# Refining an antibody against a DUF3263 protein

The target is a DUF3263 domain-containing protein from Corynebacterium. Its binding site spans helices and a connecting loop, mixing charged and hydrophobic side chains. The binder is an antibody Fv.

Target sequence: MSMPASVNPENSALSERERAMLEFERQWWRHPGAKGEAIQDRFGVKPVRYFQQLNRLIEKPEALDFDPVLVRTLLRRREE

Starting design: VH: EVQLVESGGVLVKPGGSLKLSCAASGFTFSSYMMSWVRQTPEKRLEWVATISRKGNYQYYTDDVKGRFTVSRDNARNNLFLQMSHLRSEDTGIYYCSRIDVDGGKIFWGRGTTLTVSS VL: DIQMTQSPTSLSVSVGETVTITCRISENIDDYLAWYQQKEGKSPQLLVYAASNLADGVPSRFSGSGSGTQYSLKINSLQSEDFGNYYCQHYWGWLTTFGGGTKVEIK

Modelled complex:
């Protein structure tokens, strides 16, 4: 699968899904259940799998380049 | 009994347009993401498009972006694939598929055959 | 993007032989891998999901194994009804891809 036209070539290692996940994490969720429903609706996976994917994603240098503040925040929350 | 019945596949000239349909029954259609997967004459399976449960997110393989539109009608349990600017490389069997809630198991329809040829 | 390489492309074998088909993936997919069988003129059918779980009704001569980036489908004592095409599929995210397929045919 080729990358979308808007993808920065150095960030081409981030797939469309990976960028969508980081954009999704920028949103605020009123309740954990609401986030879970939105995860399944947008990404088609159960929350457990989504968070496994997110945990790998935020360790990538390309994710940090995409949104340093978000990624550092997510890494900090994971350590708590 | 879960059923997915595709229709609309025909012979079309290059550059033509066509809309494929899929009638779903035997399950709560609006609870599942749906996909189109095609099989080439060389027997390769290729993902084409996926649509979210509510229809508000659509995803496409690069080859079809800008040419194909996936949509759904949850009130009538139908999935659609609107195709335009068809190429000979679009020839194949098009399967409507239900993606299981855990994202793993695909339930496949019967397929409908599209031939794009002069 | 996750790349999948399925091998071999084809096998010519006799009834009773043991067959192994391999799928290599460019990233760890944590066992989110399925195998499908497609007989001539039919839709693909699920054989194995989650790398090693047999789907309902699948004979025990089929087995899946592997982890991480390499997975295998094994057919012990192949039967005449097992000839056809086999595909691996990852389902790590919403964008799924398939291996190139393996045609298993009579020698």
């Amino acid at each position: 699968m080729s990358m979308p036209a808007s993808v920065n070539p150095e960030n081409s290692a981030l797939s469309e899904r990976e960028r969508a996940m980081l954009e999704f994490e920028r949103q605020w969720w009123r309740h954990p259940g609401a986030k879970g429903e939105a995860i399944q609706d947008r990404f088609g996976v159960k929350p457990v799998r989504y968070f496994q994917q997110l945990n790998r994603l935020i360790e990538k240098p390309e994710a940090l380049d995409f949104d340093p503040v978000l990624v550092r925040t997510l890494l900090r929350r994971r350590e708590e | 009994e879960v059923q997915l019945v595709e229709s609309g596949g025909v012979l079309v000239k290059p550059g033509g347009s066509l809309k494929l349909s899929c009638a779903a029954s035997g399950f709560t259609f609006s609870s599942y993401m749906m996909s189109w997967v095609r099989q080439t004459p060389e027997k390769r399976l290729e993902w084409v498009a996926t649509i979210s449960r509510k229809g508000n997110y659509q995803y496409y393989t690069d080859d079809v972006k800008g040419r194909f539109t996936v949509s759904r009608d949850n009130a009538r349990n139908n999935l659609f694939l609107q195709m335009s600017h068809l190429r000979s490389e679009d020839t194949g069997i098009y399967y409507c598929s239900r993606i299981d809630v855990d994202g793993g198991k695909i339930f496949w329809g019967r397929g409908t055959t599209l031939t794009v040829s002069s | 993007d996750i790349q999948m390489t399925q091998s071999p492309t084809s096998l010519s074998v006799s009834v009773g032989e043991t067959v192994t088909i391999t799928c290599r993936i460019s990233e760890n997919i944590d066992d989110y891998l399925a195998w499908y069988q497609q007989k001539e003129g039919k839709s693909p059918q699920l054989l194995v999901y989650a790398a090693s779980n047999l789907a309902d009704g699948v004979p025990s001569r089929f087995s899946g194994s592997g982890s991480g980036t390499q997975y295998s489908l094994k057919i012990n004592s192949l039967q005449s009804e097992d000839f056809g095409n086999y595909y691996c599929q990852h389902y790590w995210g919403w964008l799924t891809t398939f291996g190139g397929g393996t045609k298993v045919e009579i020698k």

All structures and outcomes here come from model predictions rather than experiments. Antibody residues are marked HC (heavy chain) or LC (light chain), and unmarked residues belong to the target. Numbering is sequential along each chain.

## 1. HC Asp102Ala + LC Asn28Ser

HC Asp102, in CDR-H3, touches Lys46, and LC Asn28, in CDR-L1, touches Arg56. Their backbones hydrogen-bond to Arg49 and Arg56, respectively. The doubly edited form is predicted to perform worse than the baseline, the best design so far. No reliable pose emerges, and the two edits cannot be judged separately.

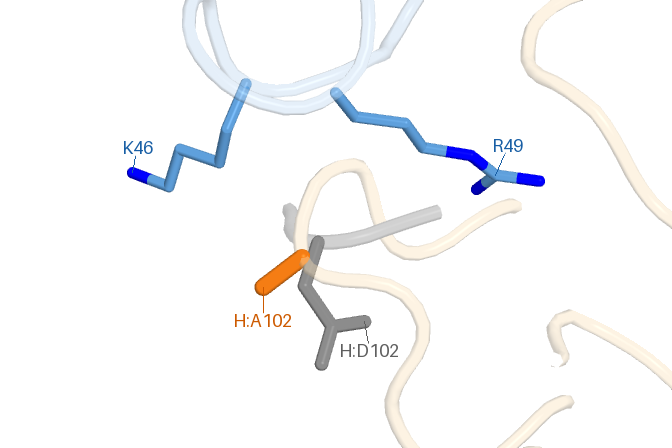
HC Asp102Ala near Lys46 and Arg49, with the old side chain gray, the new one orange and target residues blue. These views use one predicted model apiece and draw its polar contacts as dashes; the text counts only contacts that most of the models share.

## 2. HC Arg53Glu

In CDR-H2, HC Arg53 forms salt bridges with Glu37 and Asp41 and rests against Gln40. Carrying glutamate, the modelled complex appears far less stable than the baseline. Its pose is uncertain, but repulsion from the two target carboxylates is a plausible cause.

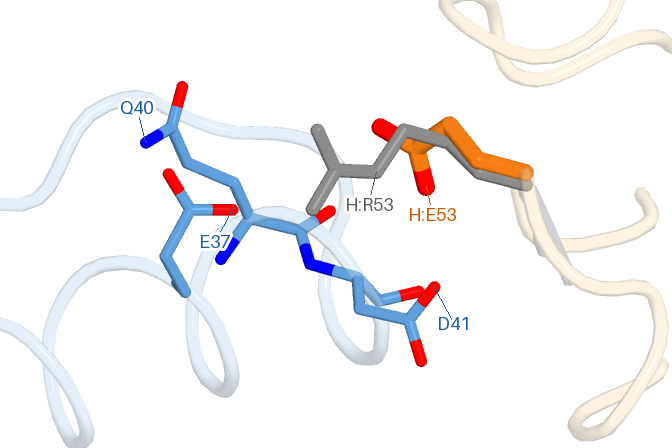
HC Arg53Glu laid onto the earlier pose, with Glu37, Gln40 and Asp41.

## 3. HC Asp102Thr

HC Asp102, which contacts Lys46 and Arg49, now changes alone. Against the baseline, threonine likely loses on predicted binding. The complex cannot be placed with confidence, although removing an acid beside two basic residues may cost favorable electrostatics.

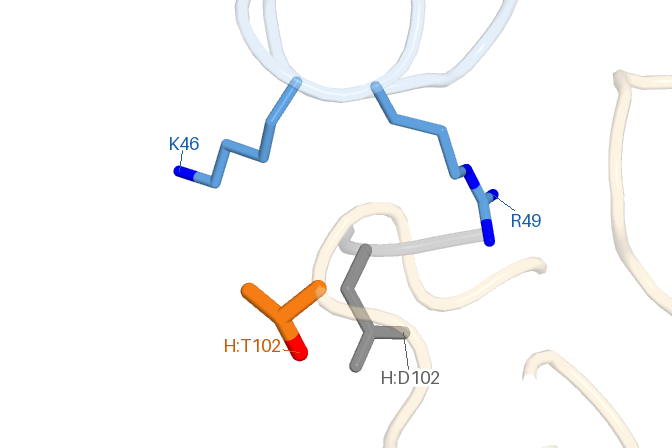
HC Asp102Thr with Lys46 and Arg49.

## 4. LC Gly93Thr

LC Gly93, in CDR-L3, only grazes Arg17 and Gln53. The predicted affinity conferred by threonine roughly equals that of the baseline. The new side chain lies against Arg17, so there seems to be room here, but the edit is not kept.

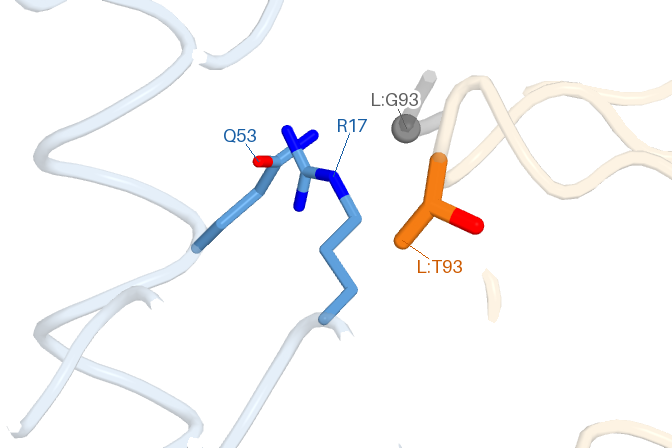
LC Gly93Thr with Arg17 and Gln53.

## 5. HC Tyr59Leu + LC Asp30Asn

HC Tyr59, in CDR-H2, hydrogen-bonds to the Arg42 backbone, while LC Asp30, in CDR-L1, forms a salt bridge with Arg56. This form is predicted to perform worse than the baseline. HC Leu59 touches Glu16 but has no hydroxyl for the Arg42 bond. LC Asn30 hydrogen-bonds to Arg56, whose salt bridge passes to LC Glu27. Either edit could be responsible.

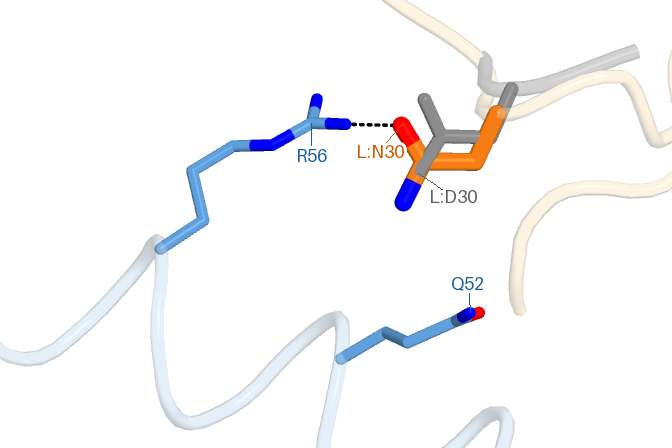
LC Asp30Asn with Gln52 and Arg56.

## 6. LC Tyr91Phe + LC Gly93Leu

In CDR-L3, LC Tyr91 bonds to Arg49 through its backbone, and LC Gly93 scarcely reaches the target. Carrying both edits, the modelled complex appears far more stable, and it becomes the baseline.

The pose shifts. LC Phe91 keeps the Arg49 bond and settles against Gly44 and Val45, while LC Leu93 meets Arg17, Met21 and Phe43. Removing a hydroxyl and adding an aliphatic side chain probably suit this largely nonpolar patch, though neither edit can take the credit alone.

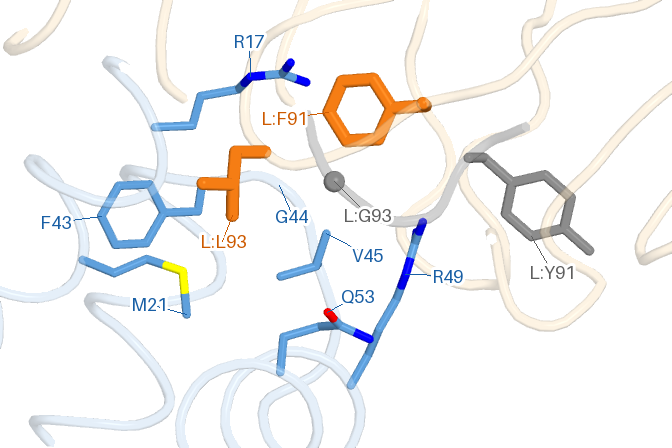
LC Tyr91Phe + LC Gly93Leu with Arg17, Met21, Phe43, Gly44, Val45 and Arg49.

## 7. HC Tyr59Trp

HC Tyr59 still hydrogen-bonds to the Arg42 backbone. Against the new baseline, tryptophan likely loses on predicted binding. It merely brushes Arg42, and the backbones of HC Arg53 and HC Lys54 lose their bonds to Asp41. Like leucine, it lacks the tyrosine hydroxyl, and its bulk may also displace the loop.

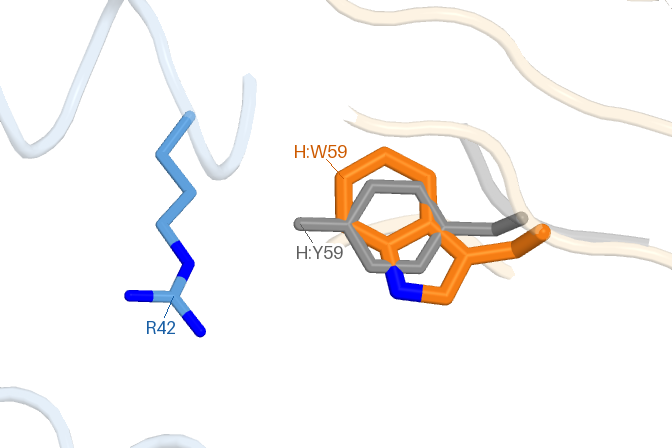
HC Tyr59Trp with Arg42.

## 8. HC Arg53Gln

In this baseline, HC Arg53 pairs with Glu37 and contacts Gln40 and Asp41. The computed affinity conferred by glutamine about equals that of the baseline, which stands. The salt bridge disappears, but packing and backbone bonds to Asp41 apparently suffice.

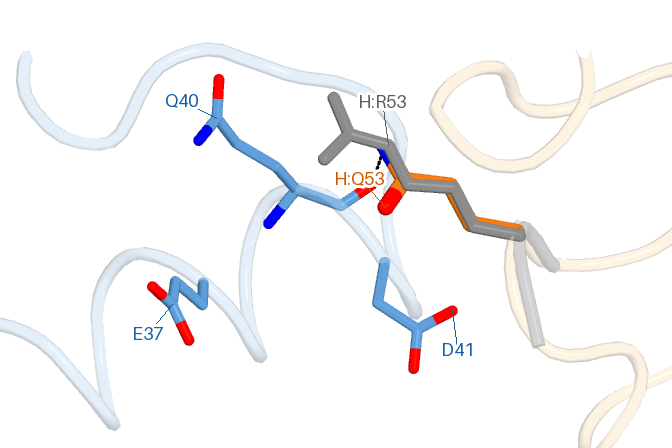
HC Arg53Gln with Glu37, Gln40 and Asp41.

## 9. HC Gly103Asp

HC Gly103, in CDR-H3, makes only marginal contact with Arg49. The aspartate form is predicted to perform better than the baseline and replaces it.

HC Asp103 has no persistent target contact, so no direct interaction explains the gain. Elsewhere, HC Val101 reaches Gln40, and HC Arg53 regains its Asp41 salt bridge and its bond to the Glu37 backbone. Aspartate may restrain the loop or complement nearby positive charge.

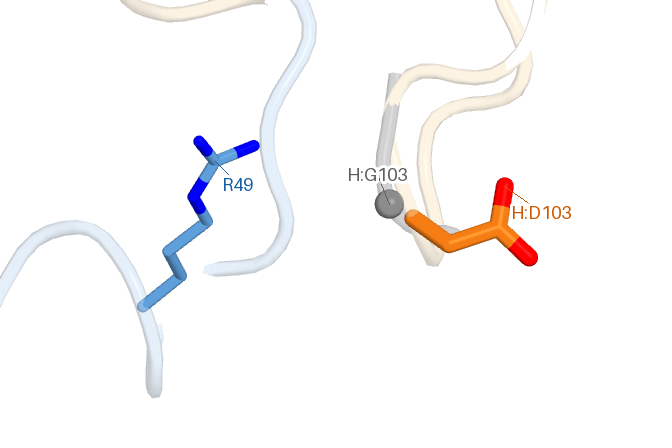
HC Gly103Asp with Arg49.

## 10. HC Arg53Ile

HC Arg53 now forms salt bridges with both Glu37 and Asp41. Carrying isoleucine, the modelled complex appears about as stable as the baseline, which is retained. Packing and backbone bonds to Asp41 persist, again suggesting that the positive charge is dispensable.

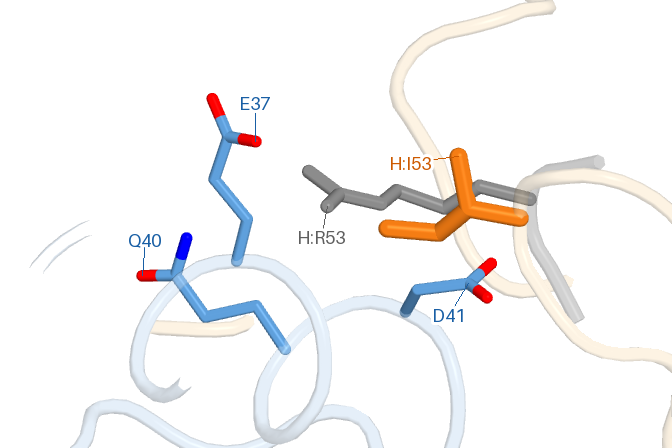
HC Arg53Ile with Glu37, Gln40 and Asp41.

## 11. LC Trp92Phe + LC Trp94Arg

In CDR-L3, LC Trp92 lies among Arg17, Met21, Val45, Arg49, Tyr50 and Gln53, while LC Trp94 covers Glu16, Arg17, Ala20 and Phe43. Against the baseline, this pair of edits likely loses heavily on predicted binding.

LC Phe92 keeps the same neighbors but loses a backbone bond to Arg17. LC Arg94 contacts only Glu16, forming a salt bridge. That bridge may be a poor exchange for broad aromatic packing, but the variant isolates neither edit.

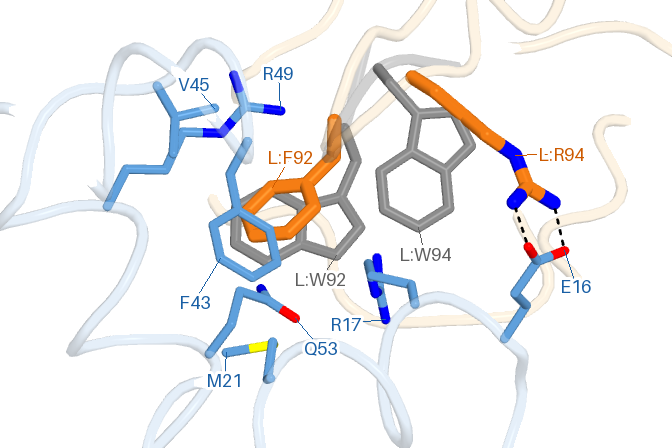
LC Trp92Phe + LC Trp94Arg with Glu16, Arg17, Met21, Phe43, Val45, Arg49 and Gln53.

## 12. HC Met33Glu + LC Trp92Thr

HC Met33, in CDR-H1, rests on Phe43 and Gly44, and LC Trp92 spans the patch around Met21 and Val45. The predicted affinity conferred by these edits trails that of the baseline. HC Glu33 hardly reaches the target, and LC Thr92 offers only a hydrogen bond to Gln53. Lost hydrophobic packing at either position could account for the decline.

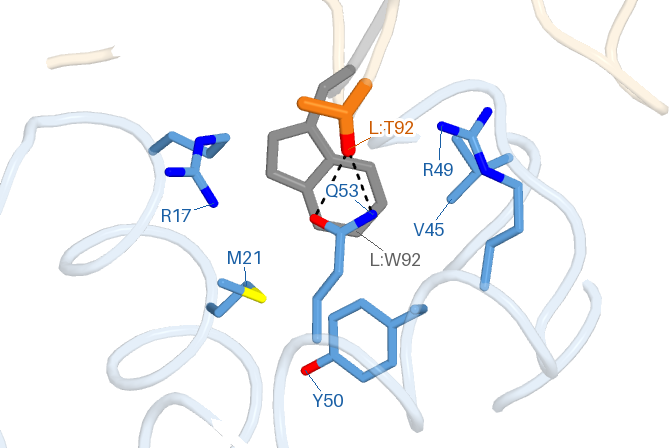
LC Trp92Thr with Arg17, Met21, Val45, Arg49, Tyr50 and Gln53.

## 13. HC Tyr57Glu

HC Tyr57, in CDR-H2, lies against Arg42. The glutamate form is predicted to perform worse than the baseline. Despite its complementary charge, it makes little contact with Arg42, and HC Tyr59 loses its hydrogen bond there. The aromatic ring probably helps seat the loop.

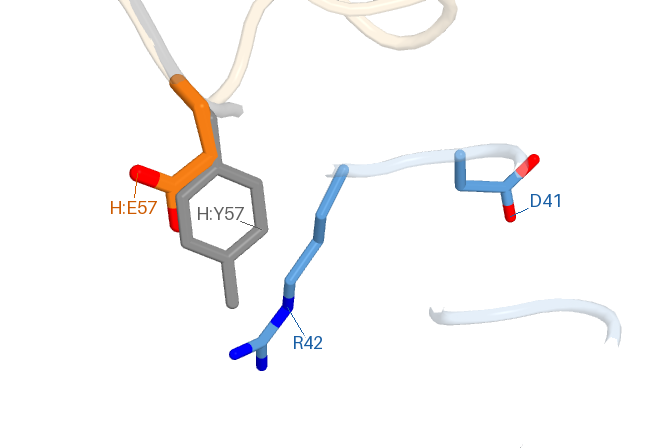
HC Tyr57Glu with Asp41 and Arg42.

## 14. LC Trp92Tyr

LC Trp92, whose contacts include Arg17, Val45 and Tyr50, now changes alone. Carrying tyrosine, the modelled complex appears less stable than the baseline. Packing against those residues is lost, although Met21, Arg49 and Gln53 stay in contact. The smaller, more polar ring seems to cover the patch less well.

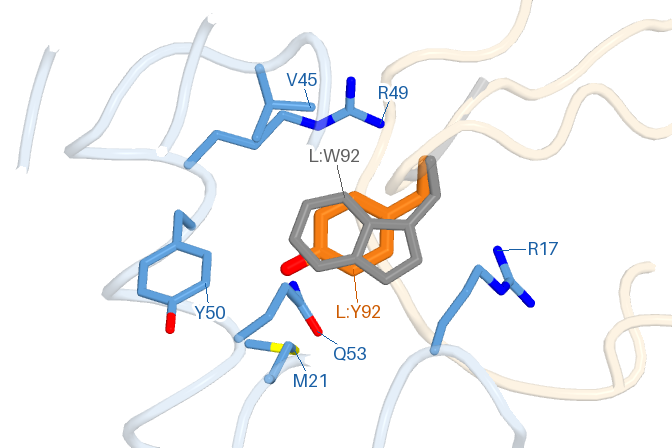
LC Trp92Tyr with Arg17, Met21, Val45, Arg49, Tyr50 and Gln53.

## 15. LC Asp30Tyr

LC Asp30 hydrogen-bonds to Gln53 and pairs with Arg56. Against the baseline, tyrosine likely ties on predicted binding, and it is not kept. It leans on both residues and hydrogen-bonds to Arg56, which may offset the missing salt bridge.

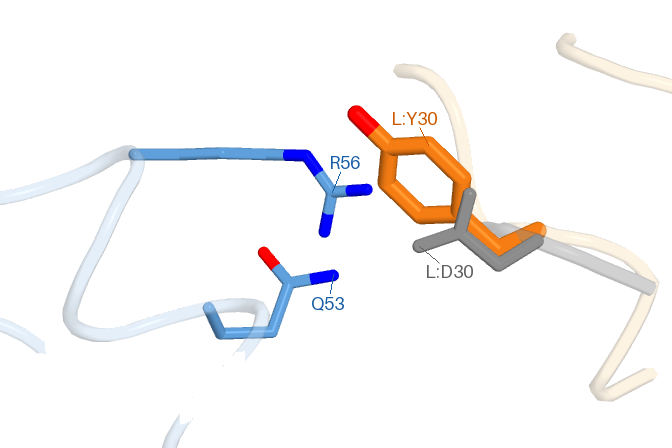
LC Asp30Tyr with Gln53 and Arg56.

## 16. HC Asn56Pro + LC Phe91Tyr

HC Asn56, in CDR-H2, skims Asp41, while LC Phe91 sits against Gly44 and Val45. The predicted affinity conferred by these edits falls far behind that of the baseline.

The pose shifts, and LC Tyr91 retains only its backbone bond to Arg49. HC Pro56 makes no lasting contact, and its loop loses some interactions with Glu37 and Asp41. The restored hydroxyl may resist burial, proline may distort CDR-H2, or both.

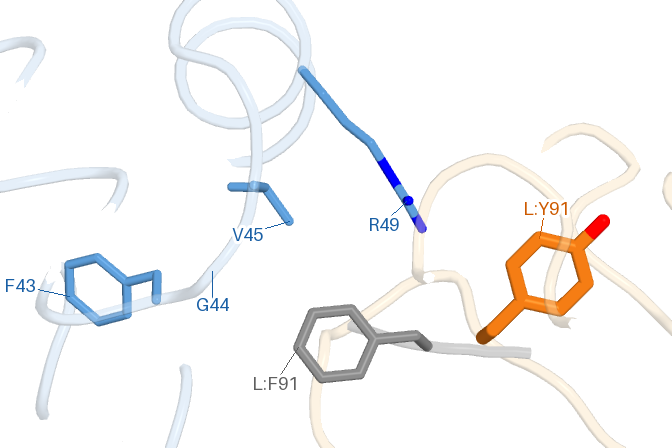
LC Phe91Tyr with Phe43, Gly44, Val45 and Arg49.

## 17. HC Arg53Lys

HC Arg53 engages Glu37, Gln40 and Asp41. The lysine form is predicted to perform on a par with the baseline, which stays. Lysine makes neither of arginine's salt bridges but keeps the packing and backbone bond to Asp41, which seem to matter more.

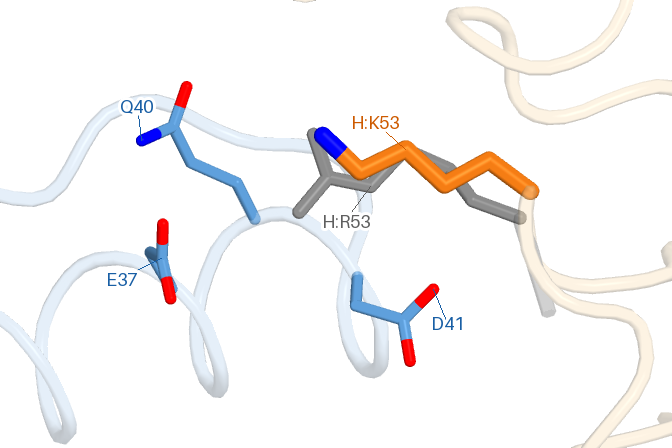
HC Arg53Lys with Glu37, Gln40 and Asp41.

## The final design

The best design is variant 9, carrying LC Tyr91Phe + LC Gly93Leu + HC Gly103Asp. It is predicted to bind far better than the starting design, with a confidently modelled interface.

Final sequence: VH: EVQLVESGGVLVKPGGSLKLSCAASGFTFSSYMMSWVRQTPEKRLEWVATISRKGNYQYYTDDVKGRFTVSRDNARNNLFLQMSHLRSEDTGIYYCSRIDVDDGKIFWGRGTTLTVSS VL: DIQMTQSPTSLSVSVGETVTITCRISENIDDYLAWYQQKEGKSPQLLVYAASNLADGVPSRFSGSGSGTQYSLKINSLQSEDFGNYYCQHFWLWLTTFGGGTKVEIK

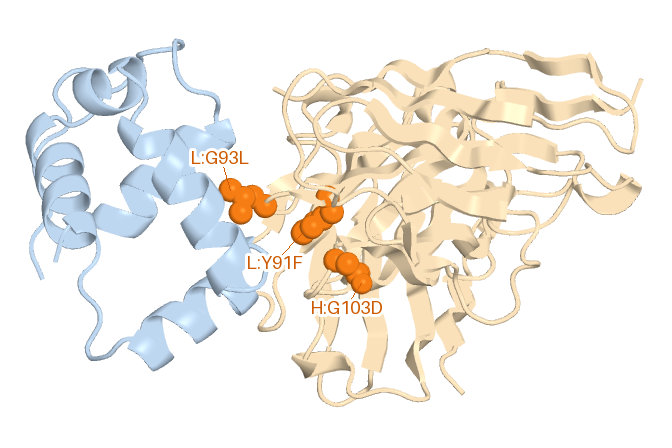
The final complex, with the target pale blue, the binder pale orange and side chains that differ from the start as orange spheres.

## What this target wants from a binder

The predictions favor a large, hydrophobic CDR-L3 over the target surface around Met21, Phe43 and Val45. LC Phe91 and LC Leu93 help as a pair, and LC Trp92 outperforms tyrosine. LC Trp94 and HC Met33 also cover this region, although each is altered only alongside another edit.

In CDR-H2, they favor the ring of HC Tyr57 and the hydroxyl of HC Tyr59 at Arg42, along with backbone bonds to Asp41. In CDR-H3, they favor the acidic HC Asp102 and HC Asp103, near the target's basic Lys46 and Arg49.

Some salt bridges appear optional: HC Arg53 can give way to glutamine, isoleucine or lysine, and LC Asp30 to tyrosine. The predictions argue against an acid at HC position 53, against replacing the contacting CDR-H2 tyrosines, and against trading broad hydrophobic packing for an isolated polar contact.